# Side-chain preferences of a minibinder modelled against ribonuclease VapC

The target was VapC, a bacterial ribonuclease from a family known as the toxins of toxin–antitoxin systems. Its binding site was a largely helical surface where nonpolar side chains lay among acidic ones. The designs were minibinders of 66 residues. All structures and outcomes were computed, so every statement about binding rests on prediction and none on measurement.

Target sequence: MILLDTHVLIWALDDDARLGGQARAVLDQAGAAGGVFVSAITPWEIAMLVHKGRLALADDVGAWLETVLALPALRLAALEPAIAVGSVRLPGTLHADPADRIIIATARHLGSSLLTADRAILDYGDAGHVRVIDASR

Starting binder sequence: SLAKKLKGGAKLYRTLRKRGVSPKDSAEAVAVFEELTAGEDDDDILEEVFQAVLAEALRRKAAREQ

The two are predicted to dock like this:
């Protein structure tokens, strides 16, 4: 079981070379088991990135998200109250925005690994608070 | 690979939606594409399946509109 962070989702959908070979193998293995998840906060984060001009999509963001959420290989992890509360109670030292905290809390709640290239999240995982896999590798 | 299937499925869904196929019927076509390409990595075979599923979905839409 793996949870994709927001940028890794975008890379996977574009078959982007930034998604490393080892990460692709992990993604393939999890996909074969029906265990590839996306946080319910990721649609909001993508919409915000587009709004802020930090992400350009070929389509309207609403149409793009409709497309992504219709793909059977991707499972949406609901933002349950326990995840929301857990996101503000994460152990250890983590300076991360609310969306990253929700994604980490979602991975912890599912008992999944988090596939990410974010250095702060990878460092947080090295401290043992969430399982991480480096998406760039 | 899953990335190739995700990319192909996204392209298929978007193409069908732009052609006026309903969200439900477009999602069903993508599910068929994912099933038929399970365990497949050959780009030529993936493209052949893509075109076959696309053509069938458009044929079914045209039949309903008659």

In the starting model, the binder's first helix made most of the contacts. Its L2, A3, L6 and K7 lay against a patch that included the target's D14, D15, L27, L71 and L74. Further along, the binder's Y13, R14, R17 and K18 faced the region around the target's D59 and E66. From the second helix, the binder's E34 reached the target loop carrying P72 and A73.

Each variant was made from, and compared with, the best design up to that point, called the template. All edits were to the binder.

## The face of the first helix

The combination of L6→F and R17→Y was computed to be strongly unfavorable. In the template, the binder's L6 rested on the target's L71 and L74, and its R17 formed a salt bridge with the target's E66. The variant could not be placed reliably on the target, so its contacts were unknown. Crowding by the phenyl ring and loss of the positive charge were both possible causes.

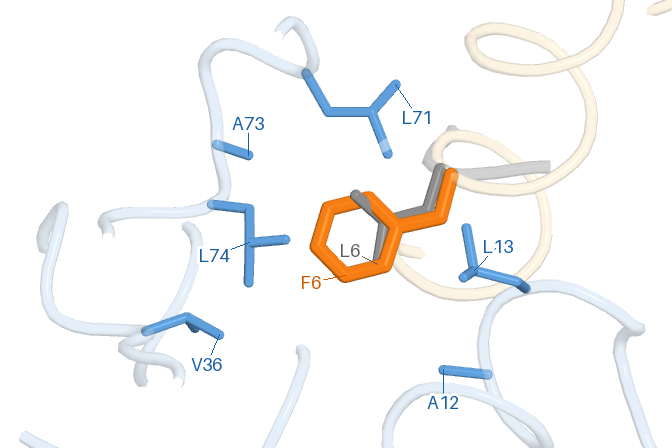
The L6→F edit near the target's L71 and L74, with the old side chain in gray, the new one in orange and target residues in blue. These views use one predicted model apiece and draw its polar contacts as dashes; the text follows the consensus of the predictions, so the two can differ.

With G9→I, the binder was far less likely to bind, by the model. Glycine had only grazed the target's L71. Isoleucine packed against it, and the binder's V30 met the target's P72, but the binder's L6 lost L71 and its E34 lost a hydrogen bond to the backbone of the target's A73. The branched side chain probably wedged apart surfaces that had fitted closely.

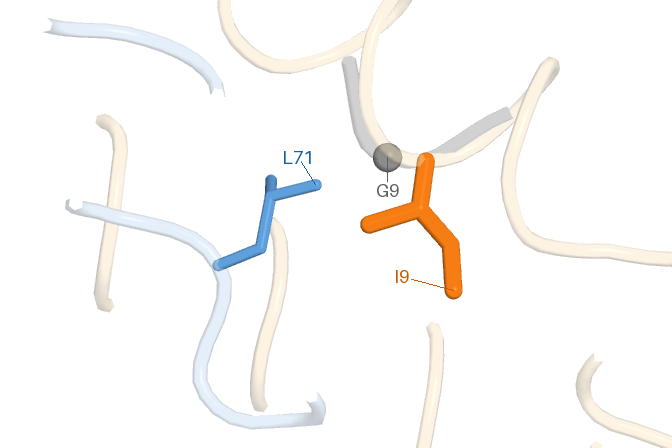
The G9→I edit beside the target's L71.

Together, A3→V and A10→F were favored by the calculation, and this variant became the template. Valine kept alanine's contact with the target's D15 and also reached A12. Phenylalanine lay against the target's W64, T67 and V68, where alanine had hardly met the surface. The binder's L2 and K7 also gained contacts with the target's G31 and D15, respectively. Either larger side chain could have helped by burying nonpolar surface.

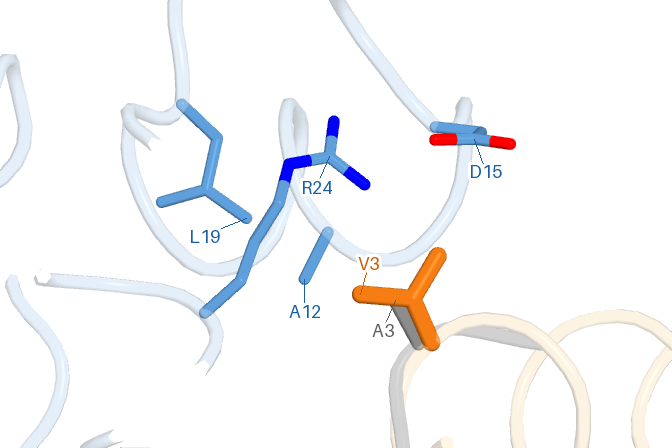
The A3→V edit with the target's A12, D15, L19 and R24.

Pairing F10→A with F33→Y was computed to be roughly neutral, and the template was retained. Alanine gave up the packing on the target's W64, T67 and V68, and the binder's R14 slipped off T67. Position 33, in the second helix, made no lasting contact with either residue. The ring at position 10 therefore seemed less important than its contacts implied.

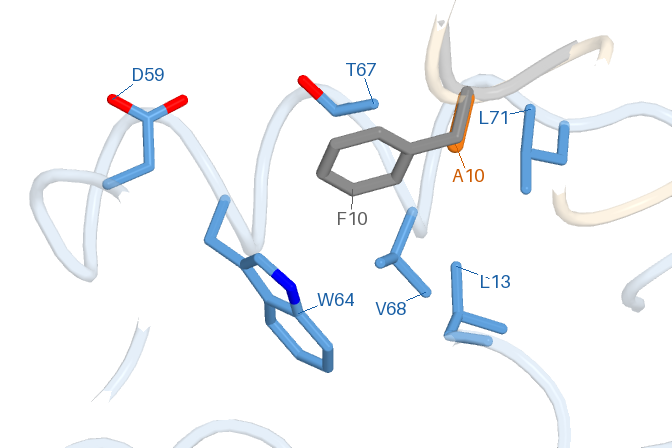
The F10→A edit facing the target's W64, T67, V68 and L71.

## The surface around the target's E66

R17→F was disfavored by the calculation. The salt bridge to the target's E66 disappeared, and phenylalanine found no stable contact in its place. The binder's Y13, one helical turn away, also lost its hydrogen bond and packing with E66. Arginine may thus have both paired with the glutamate and held it in position for the tyrosine.

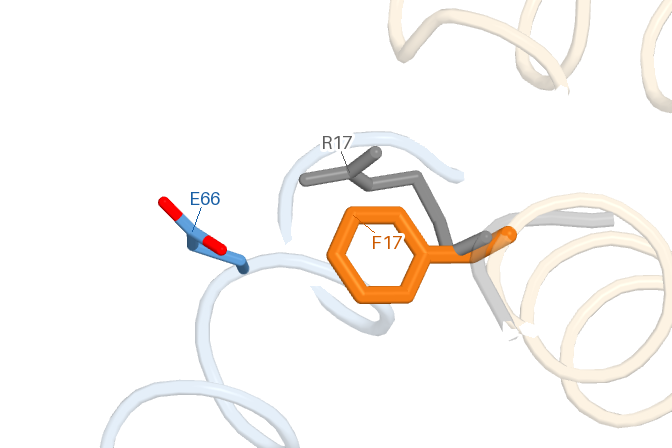
The R17→F edit near the target's E66.

Y13→W was computed to be highly unfavorable. The binder's tyrosine had packed on the target's E66, T67 and A70 while hydrogen bonding to E66. Tryptophan kept T67 and A70 but lost E66, and the salt bridge from the binder's R17 went as well. An aromatic ring alone appeared insufficient, perhaps because the bulkier indole could not present a donor where the tyrosine hydroxyl had been.

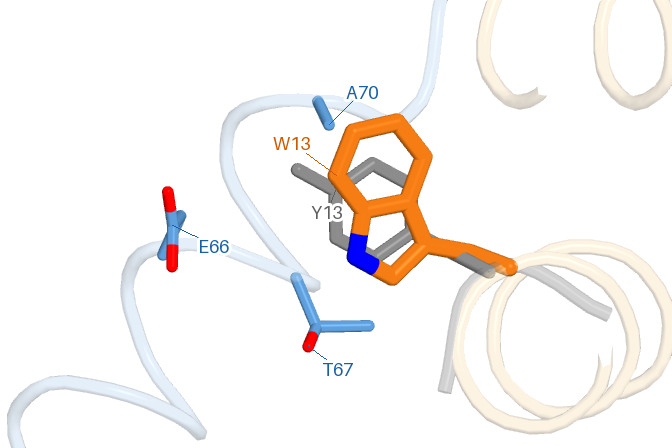
The Y13→W edit with the target's E66, T67 and A70.

P23→R, in the second helix, left the binder about as likely to bind, by the model, and was not carried forward. Proline had only brushed the target's E66, whereas arginine packed against it and formed a salt bridge. Since the binder's Y13 and R17 already engaged this glutamate, a further partner may have had little to add.

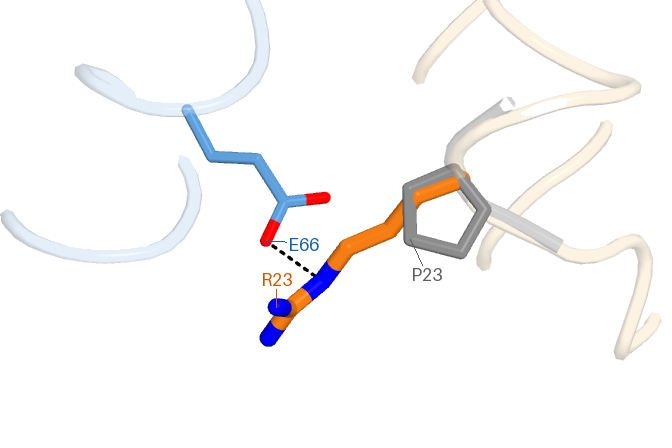
The P23→R edit beside the target's E66.

The calculation strongly disfavored Y13→R. Despite its positive charge, arginine did not engage the target's E66 and kept only the packing on T67 and A70. The binder's R17 switched from E66 to the target's D59, its R14 left T67, and its E34 lost the hydrogen bond to the target's A73. A new contact between the binder's K7 and the target's L13 did not compensate. A flexible side chain seemed unable to organize the region as tyrosine had.

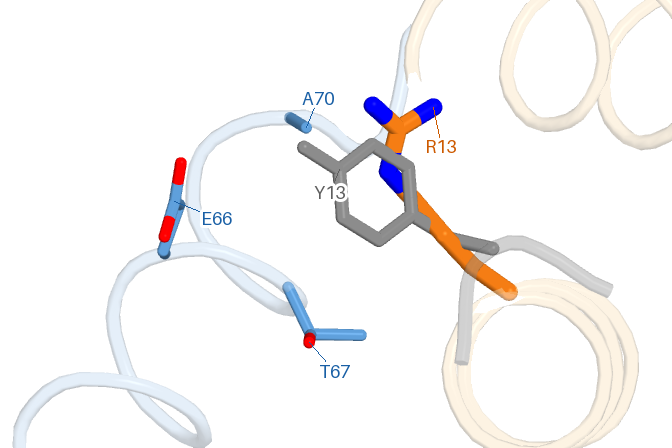
The Y13→R edit with the target's E66, T67 and A70.

Y13→D made the binder much less likely to bind, by the model. Aspartate touched the target's T67 and hydrogen bonded to it, but lost E66 and A70. The short side chain covered less surface and brought a negative charge near the glutamate, both plausible reasons for the decline.

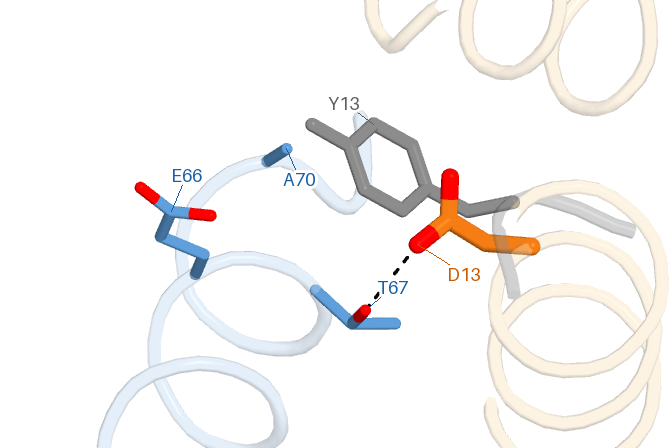
The Y13→D edit with the target's E66, T67 and A70.

Y13→H combined with R14→N was computed to be unfavorable. Histidine preserved the packing on the target's E66, T67 and A70, although its hydrogen bond went to T67 in place of E66. The binder's R14 had formed a salt bridge with the target's D59 and leaned on T67, while asparagine scarcely reached either. This variant could not apportion the cost between the edits.

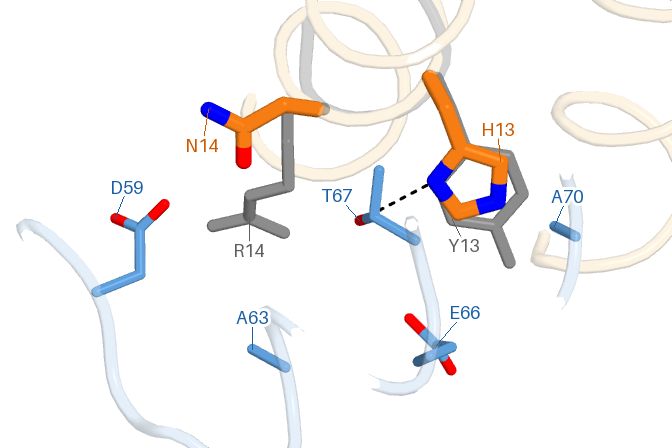
The Y13→H and R14→N edits with the target's D59, E66, T67 and A70.

## The third helix and the surface around the target's D59

The calculation was essentially indifferent to A63→E, and the template stayed as it was. This position in the binder's third helix made no persistent contact with the target as alanine or glutamate, which probably explained why the added charge mattered little.

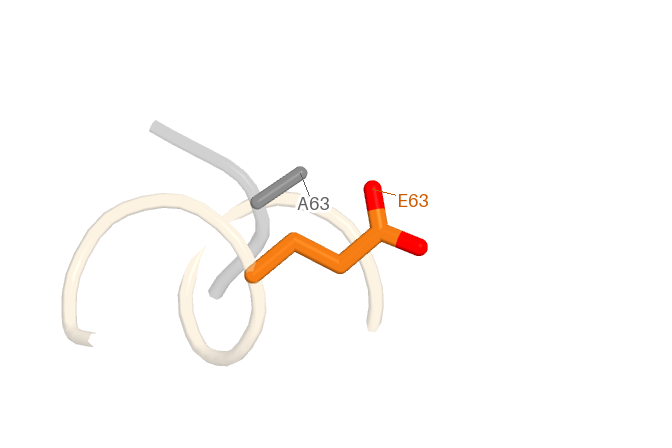
The binder's A63→E edit, with no target residue close enough to be drawn.

A variant carrying Y13→S and R14→W was heavily disfavored by the calculation. Serine barely reached the target's T67 and made none of tyrosine's other contacts. Tryptophan spread over the target's D59, A63, W64 and T67 but could not form arginine's salt bridge, and the binder's E34 lost its hydrogen bond to the target's A73. The broader packing did not offset the combined losses.

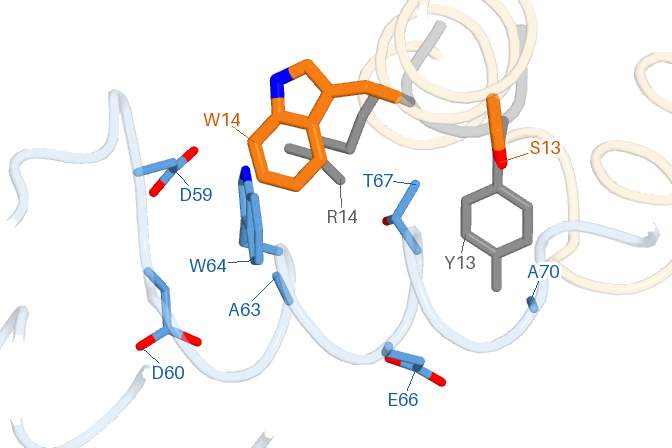
The Y13→S and R14→W edits with the target's D59, A63, W64, E66 and T67.

F10→A together with K24→E was computed to be neither favorable nor unfavorable, so neither edit was kept. Packing on the target's W64, T67 and V68 was again lost, as was the contact of the binder's R14 with T67, while the binder's L6 gained the target's L13. Position 24 stayed clear of the target. This second neutral reversion pointed to V3 as the likelier source of the earlier gain, although A3→V was never tested alone.

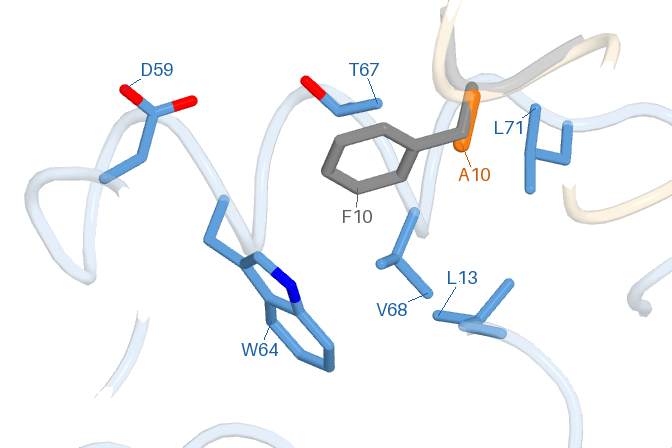
The F10→A edit near the target's L13, W64, T67 and V68.

On its own, R14→N left the binder less likely to bind, by the model. Asparagine hydrogen bonded to the target's D59 but lost the salt bridge and the packing on T67. Because the T67 contact had vanished without penalty in the F10→A variants, the missing charge was the more probable cause. This edit might also have accounted for much of the decline seen alongside Y13→H.

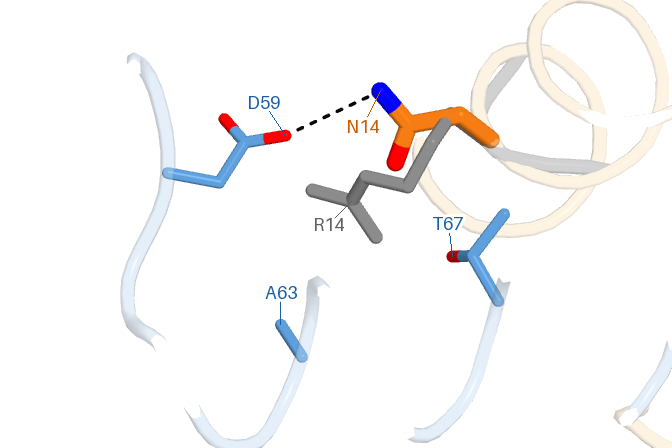
The R14→N edit with the target's D59, A63 and T67.

## The amino-terminal end of the interface

S1→V was computed to be unfavorable. At the binder's amino terminus, serine and valine alike only skimmed the target's D28, so the contacts did not explain the result. Serine often caps the start of a helix, and valine may have removed that support.

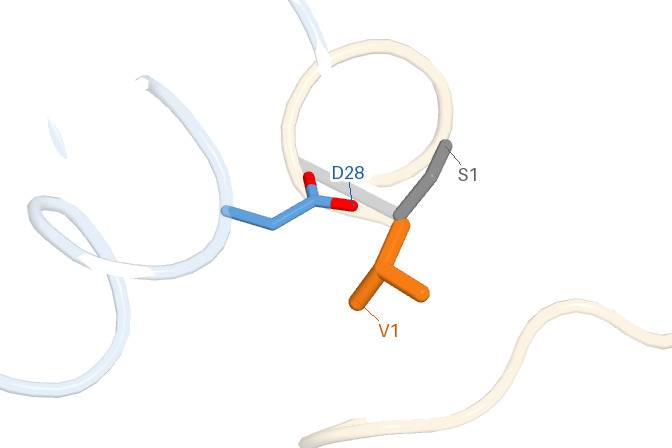
The S1→V edit beside the target's D28.

The calculation disfavored L6→Y paired with R14→K. Tyrosine kept leucine's contacts with the target's L71 and L74, extended to A12, L13 and A73, and hydrogen bonded to the backbone of A73. Lysine preserved the salt bridge with the target's D59 but lost T67. The richer contacts gave no clear account of the decline: the ring may have been too bulky, or lysine a poorer partner than arginine.

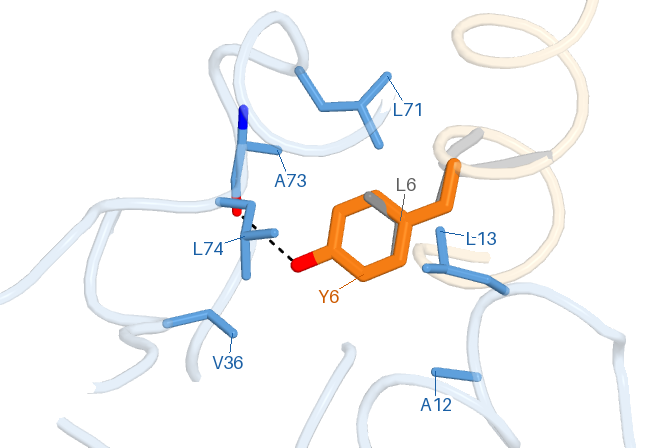
The L6→Y edit among the target's A12, L13, L71, A73 and L74.

K5→M was computed to be favorable and was carried into the template. Lysine had made no stable contact, and methionine only lightly touched the target's A73, too little to explain the gain. An uncharged side chain that favors helices may have steadied this end of the binder or better suited the nearby nonpolar loop.

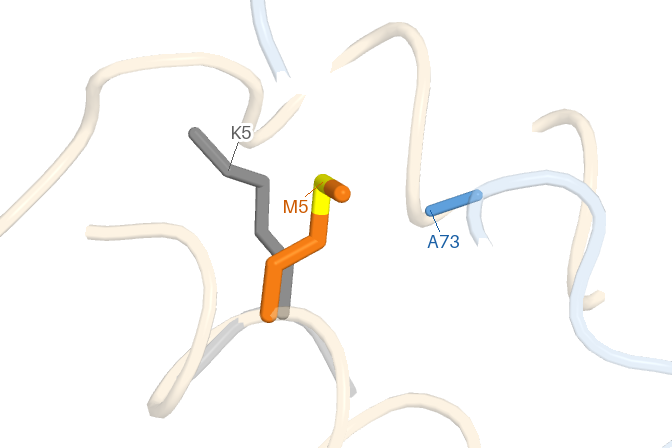
The K5→M edit beside the target's A73.

With L2→I and R17→W, the binder was less likely to bind, by the model. Isoleucine kept the packing on the target's L27 and the backbone hydrogen bond to D28, but exchanged packing on G31 for D28. Tryptophan lost the salt bridge to the target's E66 and found no replacement. The binder's Y13 stopped packing on E66, and its K7 left the target's D15. The resemblance to R17→F suggested a cost at position 17, leaving the effect of isoleucine unresolved.

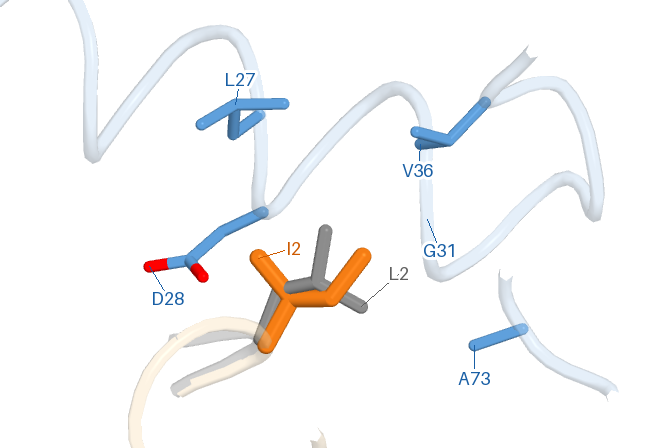
The L2→I edit with the target's L27, D28 and G31.

## What the target favored in a binder

The best design overall carried A3→V, K5→M and A10→F. By the model it was far more likely to bind than the starting design, and its interface was predicted with confidence.

Final binder sequence: SLVKMLKGGFKLYRTLRKRGVSPKDSAEAVAVFEELTAGEDDDDILEEVFQAVLAEALRRKAAREQ

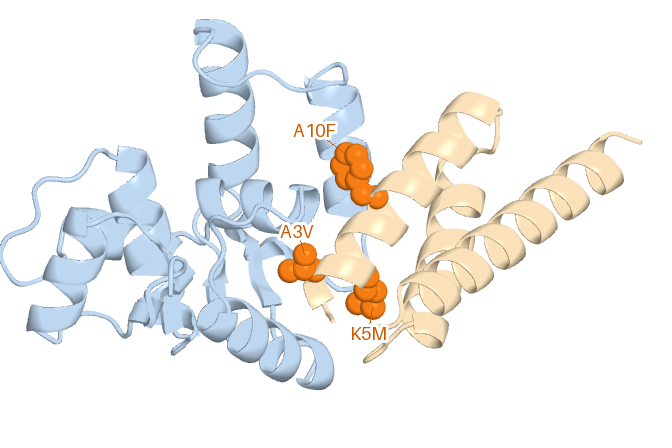
The final complex, with the target in pale blue, the binder in pale orange and side chains that differ from the start as orange spheres.

The predictions favored a helix with a tyrosine and flanking arginines facing the target's acidic residues. At binder position 13, tyrosine combined packing on the target's T67 and A70 with a hydrogen bond to E66, and every variant that replaced it fared worse. Arginine was preferred at position 14, opposite the target's D59, and at position 17, opposite E66.

Toward the amino terminus, the predictions favored moderately sized nonpolar side chains: the binder's L2 on the target's L27 and G31, V3 on A12 and D15, L6 on L71 and L74, and M5 at the edge. Serine was preferred to valine at position 1. Phenylalanine at position 10 covered the target's W64 and V68 but appeared dispensable. The binder's E34, never edited, held the target's P72–A73 loop, and its hydrogen bond was lost in several of the poorest variants.

The calculations argued against branched bulk in place of the binder's G9, against aromatic rings at position 17 and, less certainly, against rings at position 6. Added contacts were no guarantee of better predicted binding, particularly when they came at the expense of existing hydrogen bonds and salt bridges.